# Editing an antibody Fv against a PTS enzyme IIB

The target was the N,N'-diacetylchitobiose-specific enzyme IIB component of PTS.

Target sequence: MKNIVLCCAAGMSTSMLVQRMQAAAQQKGVEVSIKAVPVAEFKDNLAAADIILLGPQVKYEQAKLQAMADPFGKKVAVIDMMDYGMMKGDAVLDKALKLME

Starting Fv, with VH and VL each numbered sequentially: VH: EVQLQQSGAELARPGASVKLSCKASGYTFIVDIIQWVKQRPGQGLEWIGAILLGNGQTRYIQNFKGKATLTADKSSSTAYMQLSSLASEDSAVYYCARPDYERLIFTMAYWGQGTSVTVSS VL: DIVMTQSPASLSMAIGEKVTIRCITSTDVSTLLNWYQQKPGEPPKLLISEASKLVPGVPSRFSSSGYGTDFVFTIENMLSEDVADYYCLQDYSDTYTFGGGTKLEIK

Folding the sequences together gives this model.
């Protein structure tokens, strides 16, 4: 089971993106755990995560957070703004799965 | 209250270009998307593409690549669509539309009134 | 592009009858299928999002169901105000496509 952690500004739109990603995982028969946490909780979730996805609002943190994730061998990727704004949960999930391959 | 105000009707000659506008007002989500739709007289709806107001990122359906160019002015919350090399098949009503993020509707929920473009020879 | 096959292309119904419109997609779009109504001279109006979610303010005689590639839109007890064109739209892919439309008229 793969653990995907989204680090975003918390809100109803982020919760919906997680729900759409979860639905896409179920539809594909892929076993994943998907949750969103505030950026401040990044360190607390890093060890358990297989990949970290950053909301576009916090894109400026990507280099810093990737440097923190590198010793653990984990990828920190920014969610495409268009996918986020159009709520493309399937696309976000697919890109995350490819990055974990 | 969310509103989309579109620019007025356009009359153009074949080969010319026109630039249509769509001004968004009311509450905006941090990643505002404006989408564009074409409808020829008596015909169905065709999705053209979308633009992110905040950074100008675009997506186009293949049939409109090279025909439509989407741009945005973030400071005025206005999206633009330029139609180039106009021909008779470009005569249509063009709509802009956006999601209703407050109601968690991520498809085209709010629509502008439409802009009529007439290309006459 | 995802091809949308909407049927029938036109339909004449009497007041009080049940209207059924189908939309078949060329690929699996999950629940990301939406229904629009358009009256003459007006922009399209969203009636149903995500296959079955009725937009607030839309009368309950409108409904829809479906998943994947096969979707059905229904009007129970047609009223004269339901005379319009109806379109399905997929918003699953990066680019959206509409069905060809259904013209609904009073018999």
């Amino acid at each position: 089971m793969k653990n995907i952690v989204l680090c975003c500004a918390a809100g109803m739109s982020t919760s919906m993106l997680v729900q759409r990603m979860q639905a896409a995982a179920q539809q594909k028969g892929v076993e994943v755990s998907i949750k969103a946490v505030p950026v401040a909780e990044f360190k607390d979730n890093l060890a358990a995560a297989d990949i970290i996805l950053l909301g576009p609002q916090v894109k400026y943190e990507q280099a810093k957070l990737q440097a923190m994730a590198d010793p653990f061998g984990k990828k920190v990727a920014v969610i495409d703004m268009m996918d986020y704004g159009m709520m493309k949960g399937d696309a976000v999930l697919d890109k995350a799965l490819k990055l974990m391959e | 209250e969310v509103q989309l105000q579109q620019s007025g009707a356009e009359l153009a000659r074949p080969g010319a270009s026109v630039k249509l506008s769509c001004k968004a007002s009311g509450y905006t989500f941090i990643v505002d998307i404006i989408q564009w739709v074409k409808q020829r007289p008596g015909q169905g709806l065709e999705w053209i593409g979308a633009i992110l107001l905040g950074n100008g990122q675009t997506r186009y359906i293949q049939n409109f690549k090279g025909k439509a160019t989407l741009t945005a002015d973030k400071s005025s919350s206005t999206a633009y669509m330029q139609l180039s090399s106009l021909a008779s098949e470009d005569s249509a009503v063009y709509y802009c539309a956006r999601p209703d993020y407050e109601r968690l509707i991520f498809t085209m929920a709010y629509w502008g009134q439409g802009t009529s473009v007439t290309v006459s020879s | 592009d995802i091809v949308m096959t909407q049927s029938p292309a036109s339909l004449s119904m009497a007041i009080g009858e049940k209207v059924t419109i189908r939309c078949i997609t060329s690929t699996d779009v999950s629940t990301l299928l939406n229904w629009y109504q358009q009256k003459p001279g007006e922009p399209p109006k969203l009636l149903i999002s995500e296959a079955s979610k009725l937009v607030p303010g839309v009368p309950s005689r409108f409904s829809s169901s479906g998943y994947g590639t096969d979707f059905v839109f229904t009007i129970e007890n047609m009223l004269s105000e339901d005379v319009a064109d109806y379109y399905c739209l997929q918003d699953y892919s990066d680019t959206y496509t509409f069905g060809g439309g259904t013209k609904l008229e009073i018999k």

All structures and effects described here came from comparing computed models, and none was measured.

## Mutant 1

VH L104->G, in CDR-H3, was predicted to diminish binding. The leucine had packed against the target's helical M12 and M16, which glycine only grazed. In this setting, the lost hydrophobic contact probably went uncompensated.

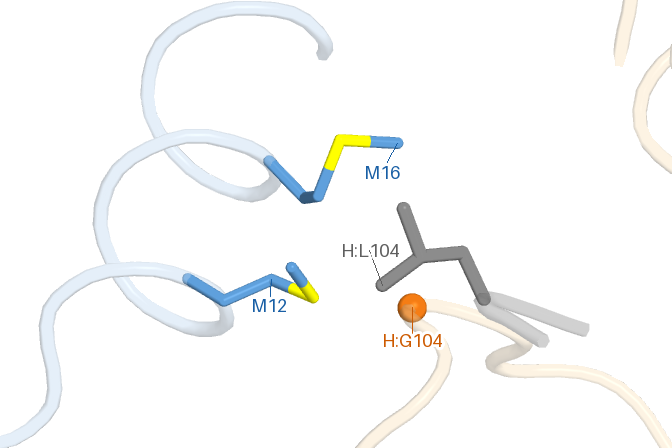
VH L104->G beside target M12 and M16, with the old side chain gray, the new one orange and target residues blue. Here and below, any dashes link polar atoms that lie close in one sampled model; a bond that most other predictions lack is treated as absent in the text.

## Mutant 2

VH I33->Q / VH L104->P / VL Y96->W gave a large predicted loss. VH I33 (CDR-H1) had rested on target M82, G85 and M86, while VL Y96 (CDR-L3) had contacted M86 and K88. The mutant could not be placed reliably, so its contacts were unknown and no single edit could be blamed.

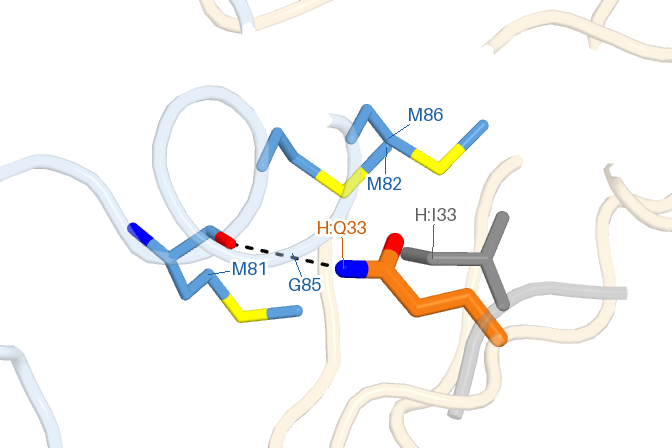
VH I33->Q with target M81, M82, G85 and M86.

## Mutant 3

VH L52->V / VL Y96->T was predicted to boost binding and became the current lead. In CDR-H2, valine reached target M82 as well as M81, and VH V31 and A50 also gained contacts with this pair. Threonine gave up the tyrosine's hold on target M86 and K88. A closer fit around the methionines may have outweighed that cost, though neither edit was tested alone.

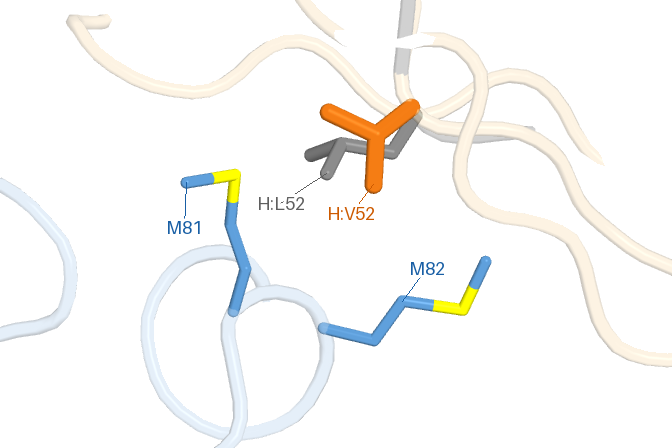
VH L52->V with target M81 and M82.

## Mutant 4

VH Q35->V / VH I51->A / VH R59->H brought a predicted loss. The first two positions had hardly met the target. Histidine, in CDR-H2, still packed on target M82 but lacked the arginine's salt bridges to D80 and D83, and VH Q57 lost its hydrogen bond to D80. A shorter, mostly neutral side chain probably suited this acidic patch less well.

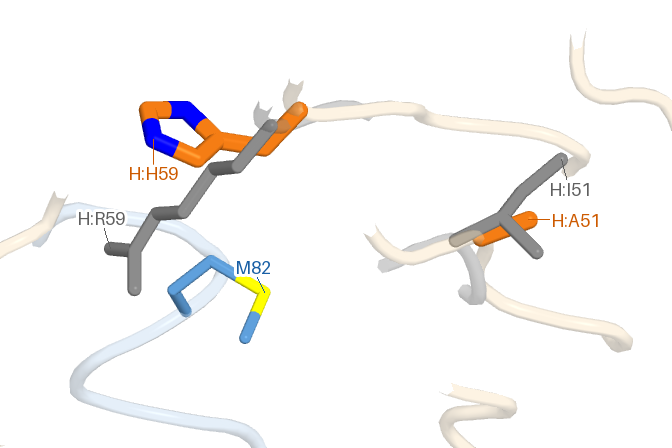
VH R59->H / VH I51->A near target M82, with the old binder overlaid on the new pose.

## Mutant 5

VH F29->S / VH V31->I left predicted binding essentially unchanged, and the current lead stayed. Within CDR-H1, serine gave up the ring's contacts with target S13, G85 and M87, while isoleucine added Y84 to M81 and G85. Either the effects cancelled or neither mattered much.

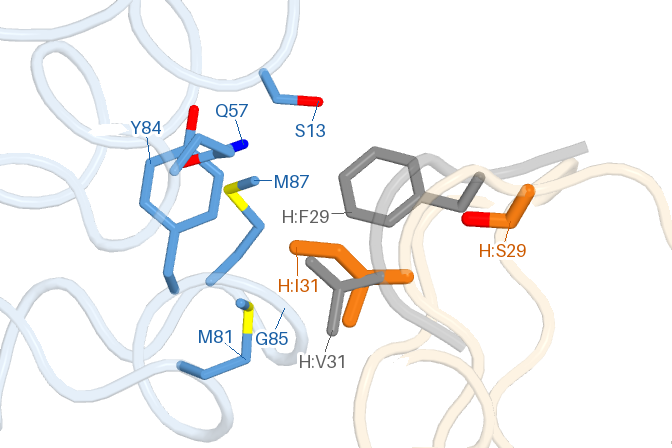
VH F29->S / VH V31->I with target S13, M81, Y84, G85 and M87.

## Mutant 6

VL S30->R / VL L32->N / VL T96->Y produced a predicted gain and was carried forward. In CDR-L1, serine had hydrogen-bonded to target D90. The longer, charged arginine formed a salt bridge there and also reached A23 and Q27. Asparagine surrendered the leucine's packing on target K88 and D90, while the restored tyrosine again packed on M86 and K88 and hydrogen-bonded to K88. Arginine and tyrosine plausibly shared the credit.

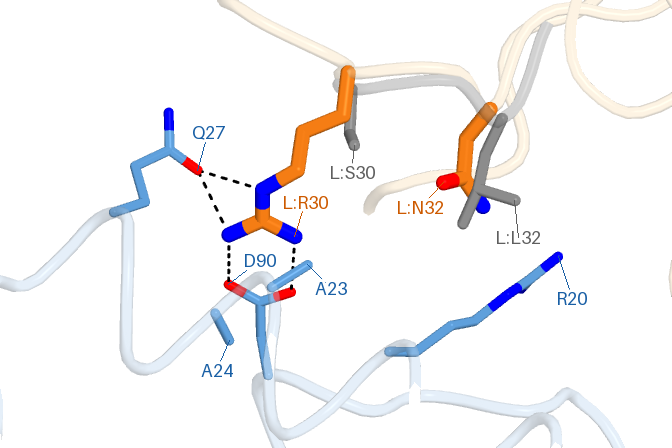
VL S30->R / VL L32->N near target R20, A23, Q27 and D90, with the old binder overlaid on the new pose.

## Mutant 7

On its own, VH Q57->I was predicted to diminish binding sharply. This CDR-H2 glutamine had packed on target M82 and hydrogen-bonded to both its backbone and D80. Isoleucine, whose side chain cannot make such bonds, packed only on target M81, suggesting that the site needed polar contacts.

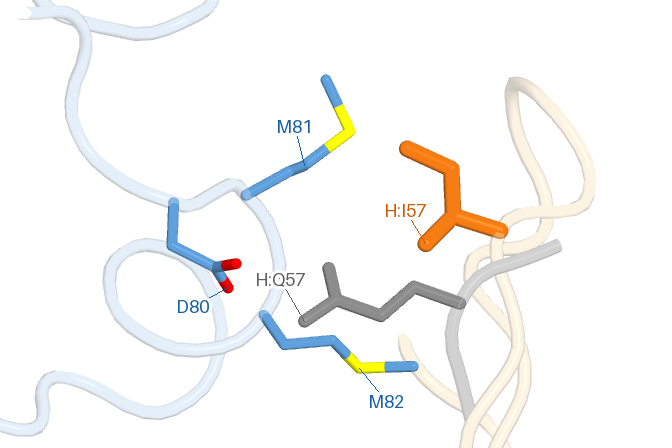
VH Q57->I with target D80, M81 and M82.

## Mutant 8

A large predicted loss followed VH A50->S / VL D28->E / VL R30->T. In CDR-H2, serine kept target M82 but dropped M86. Both CDR-L1 positions lost their hydrogen bonds to target Q27, and threonine merely brushed D90. Dismantling this polar network probably contributed, although the edits were not separated.

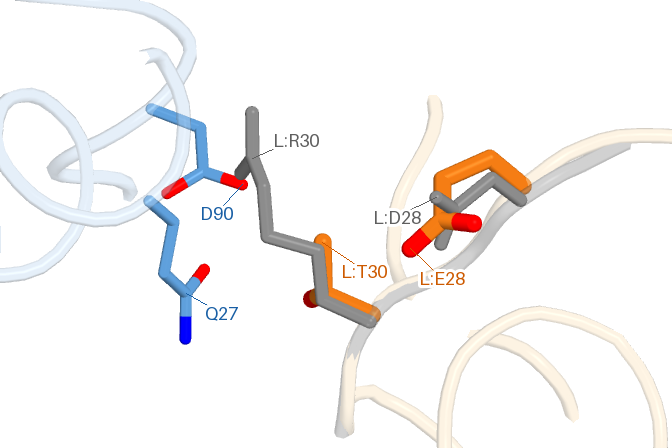
VL D28->E / VL R30->T near target Q27 and D90, with the old binder overlaid on the new pose.

## Mutant 9

VH I30->L / VL R30->P / VL Y96->S was predicted to diminish binding greatly. In CDR-H1, leucine loosened the contact with target Q57. Proline packed on target D90 but offered no charge or hydrogen bond, and serine lost M86 and K88. The pose also shifted, perhaps because two VL anchors went at once.

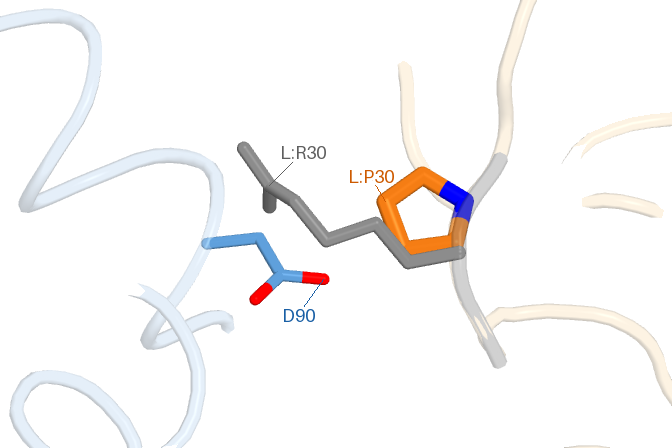
VL R30->P near target D90, with the old binder overlaid on the new pose.

## Mutant 10

VH L104->G, now made on the current lead, was predicted to boost binding and was kept. Unlike in mutant 1, the leucine had been packing only on target M12. Glycine scarcely reached it, but VH F106 took up M12, VL E50 gained M16, and VH V31 gained P56. Removing the side chain apparently let other residues settle closer, so the edit's value depended on its background.

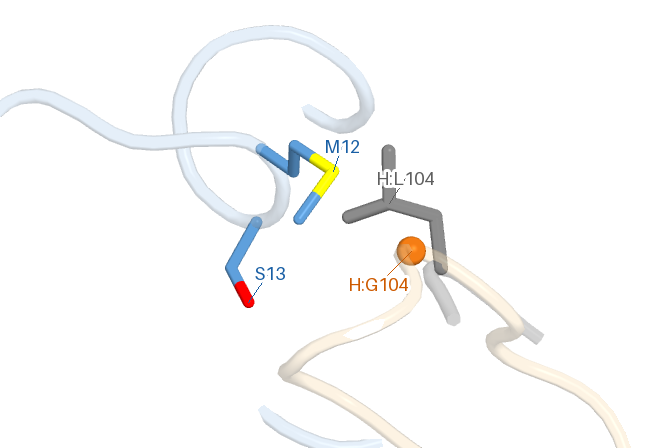
VH L104->G with target M12 and S13.

## Mutant 11

VH Q57->H gave a predicted loss. Histidine only skimmed target D80 and M82, losing both of the glutamine's hydrogen bonds. Together with mutant 7, this suggested that polarity alone was insufficient and that the flexible amide's reach and geometry mattered.

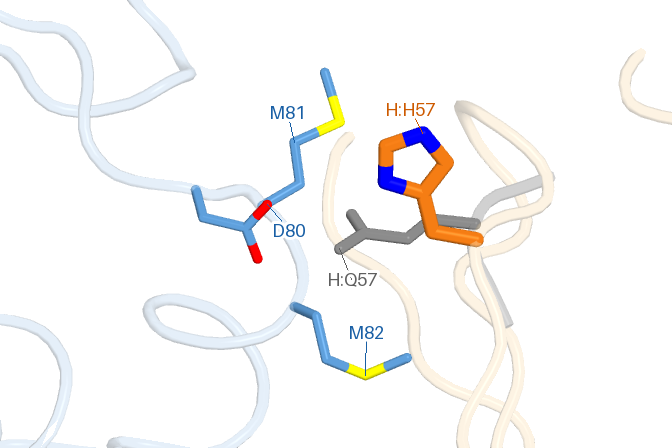
VH Q57->H with target D80, M81 and M82.

## Mutant 12

For VH G104->D / VL N32->K, the predicted loss was large. Aspartate put a charge against hydrophobic target M16, and VH F106 lost M12. In CDR-L1, lysine placed a positive charge near target R20, which asparagine had only grazed. Either mismatch could have been responsible.

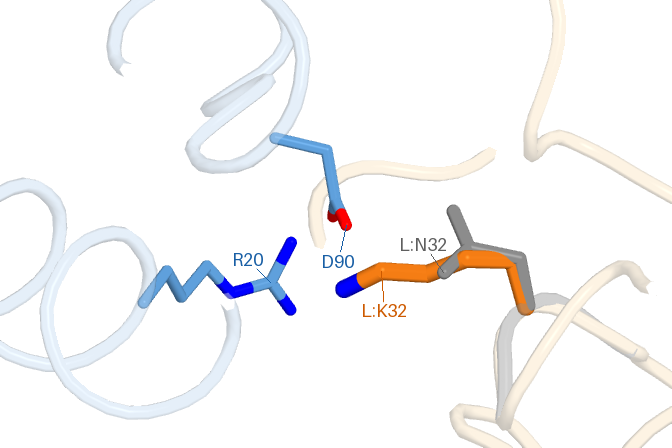
VL N32->K near target R20 and D90, with the old binder overlaid on the new pose.

## Mutant 13

VH A50->N / VH Y101->T was predicted to diminish binding substantially. Like serine before it, asparagine kept target M82 but lost M86. In CDR-H3, the tyrosine had packed on target G85 and hydrogen-bonded to its backbone, and threonine, probably too short, did neither. Their separate costs remained unknown.

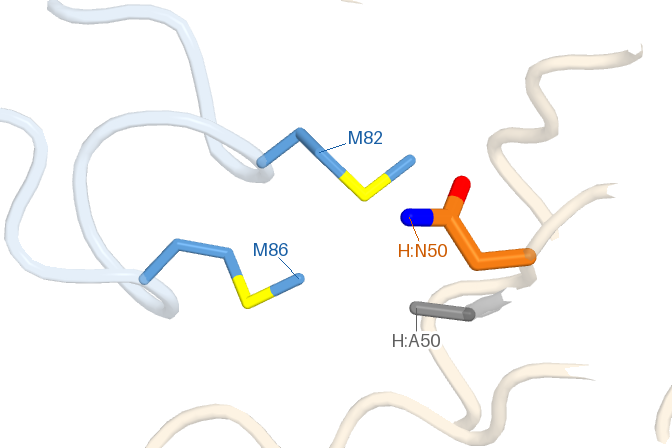
VH A50->N with target M82 and M86.

## Mutant 14

VH V31->A made no clear difference to predicted binding and was not kept. Alanine gave up the valine's packing on target P56 and M81, but neighbouring VH F29 and I30 picked up Y84 and M81. CDR-H1 seemed able to redistribute its contacts.

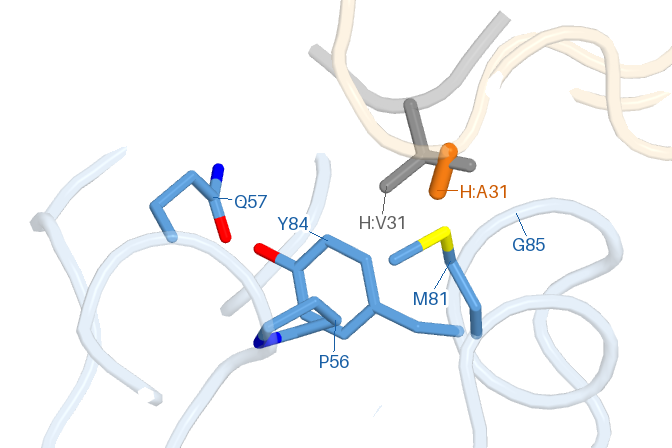
VH V31->A with target P56, M81, Y84 and G85.

## Mutant 15

The single edit VL R30->K led to a predicted loss. Lysine retained the hydrogen bond to target Q27 but lost A23 and the D90 salt bridge, and VL Y92 stopped packing on D90. Charge alone was apparently not enough, as arginine's longer, broader side chain could engage Q27 and D90 together.

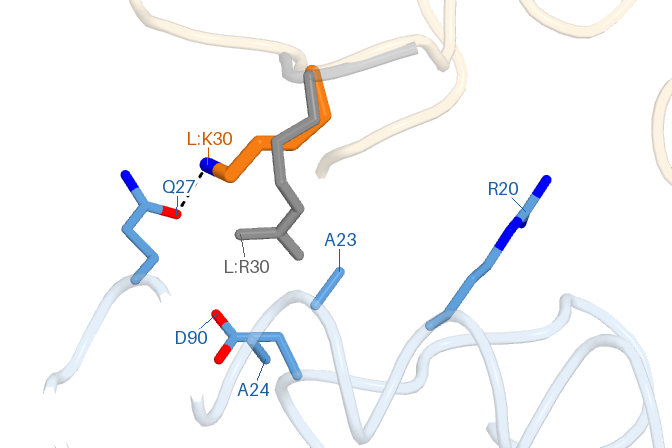
VL R30->K with target A23, Q27 and D90.

## Mutant 16

VH A50->W / VL Y96->E resulted in a large predicted loss. Both original residues had packed on target M86, the alanine also on M82 and the tyrosine on K88. No dependable pose emerged, so crowding by tryptophan and loss of the tyrosine's packing were only possible explanations.

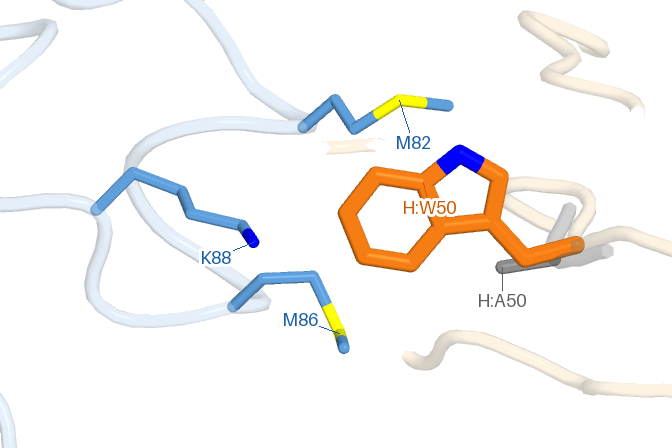
VH A50->W with target M82, M86 and K88.

## The best design

Mutant 10 ranked best, with a confidently modelled interface and a large predicted gain over the start. It carried VH L52->V / VH L104->G / VL S30->R / VL L32->N, with VL Y96 restored.

Final sequence: VH: EVQLQQSGAELARPGASVKLSCKASGYTFIVDIIQWVKQRPGQGLEWIGAIVLGNGQTRYIQNFKGKATLTADKSSSTAYMQLSSLASEDSAVYYCARPDYERGIFTMAYWGQGTSVTVSS VL: DIVMTQSPASLSMAIGEKVTIRCITSTDVRTNLNWYQQKPGEPPKLLISEASKLVPGVPSRFSSSGYGTDFVFTIENMLSEDVADYYCLQDYSDTYTFGGGTKLEIK

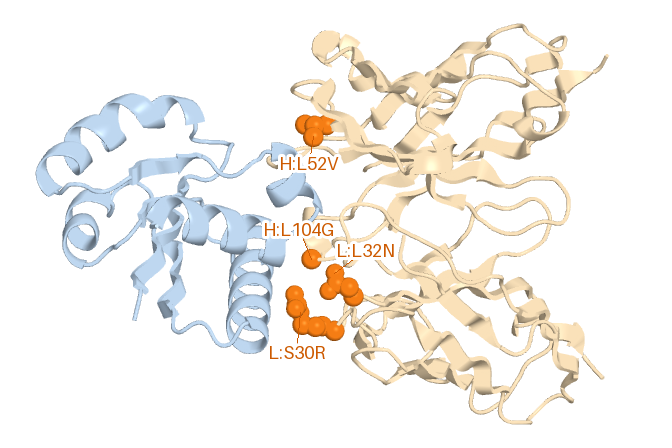
The final complex, with the target pale blue, the binder pale orange and side chains that differ from the start as orange spheres.

## What the predictions favor

The predictions favored compact hydrophobic side chains against target M81, M82 and M86, supplied by VH I33, A50 and V52. Aromatic residues flanked them: VH Y101 on target G85, VH F106 on M12, S13, M16 and M87, and VL Y96 on M86 and K88. Glycine at VH 104 helped in the later background, where neighbours took over its packing, while VH 31 seemed tolerant.

The clearest preferences were polar: glutamine at VH 57 for target D80 and the M82 backbone, and arginine at VL 30 for Q27 and D90. The best design also paired VH R59 with target D83, VL E50 with R20, and VL D28 with Q27.

The predictions argued against replacing VH Q57 or VL R30, even with similar residues. More tentatively, because these edits came in combinations, they disfavored polar or bulky residues at VH 50, a charge at VH 104, and a positive charge at VL 32 beside target R20.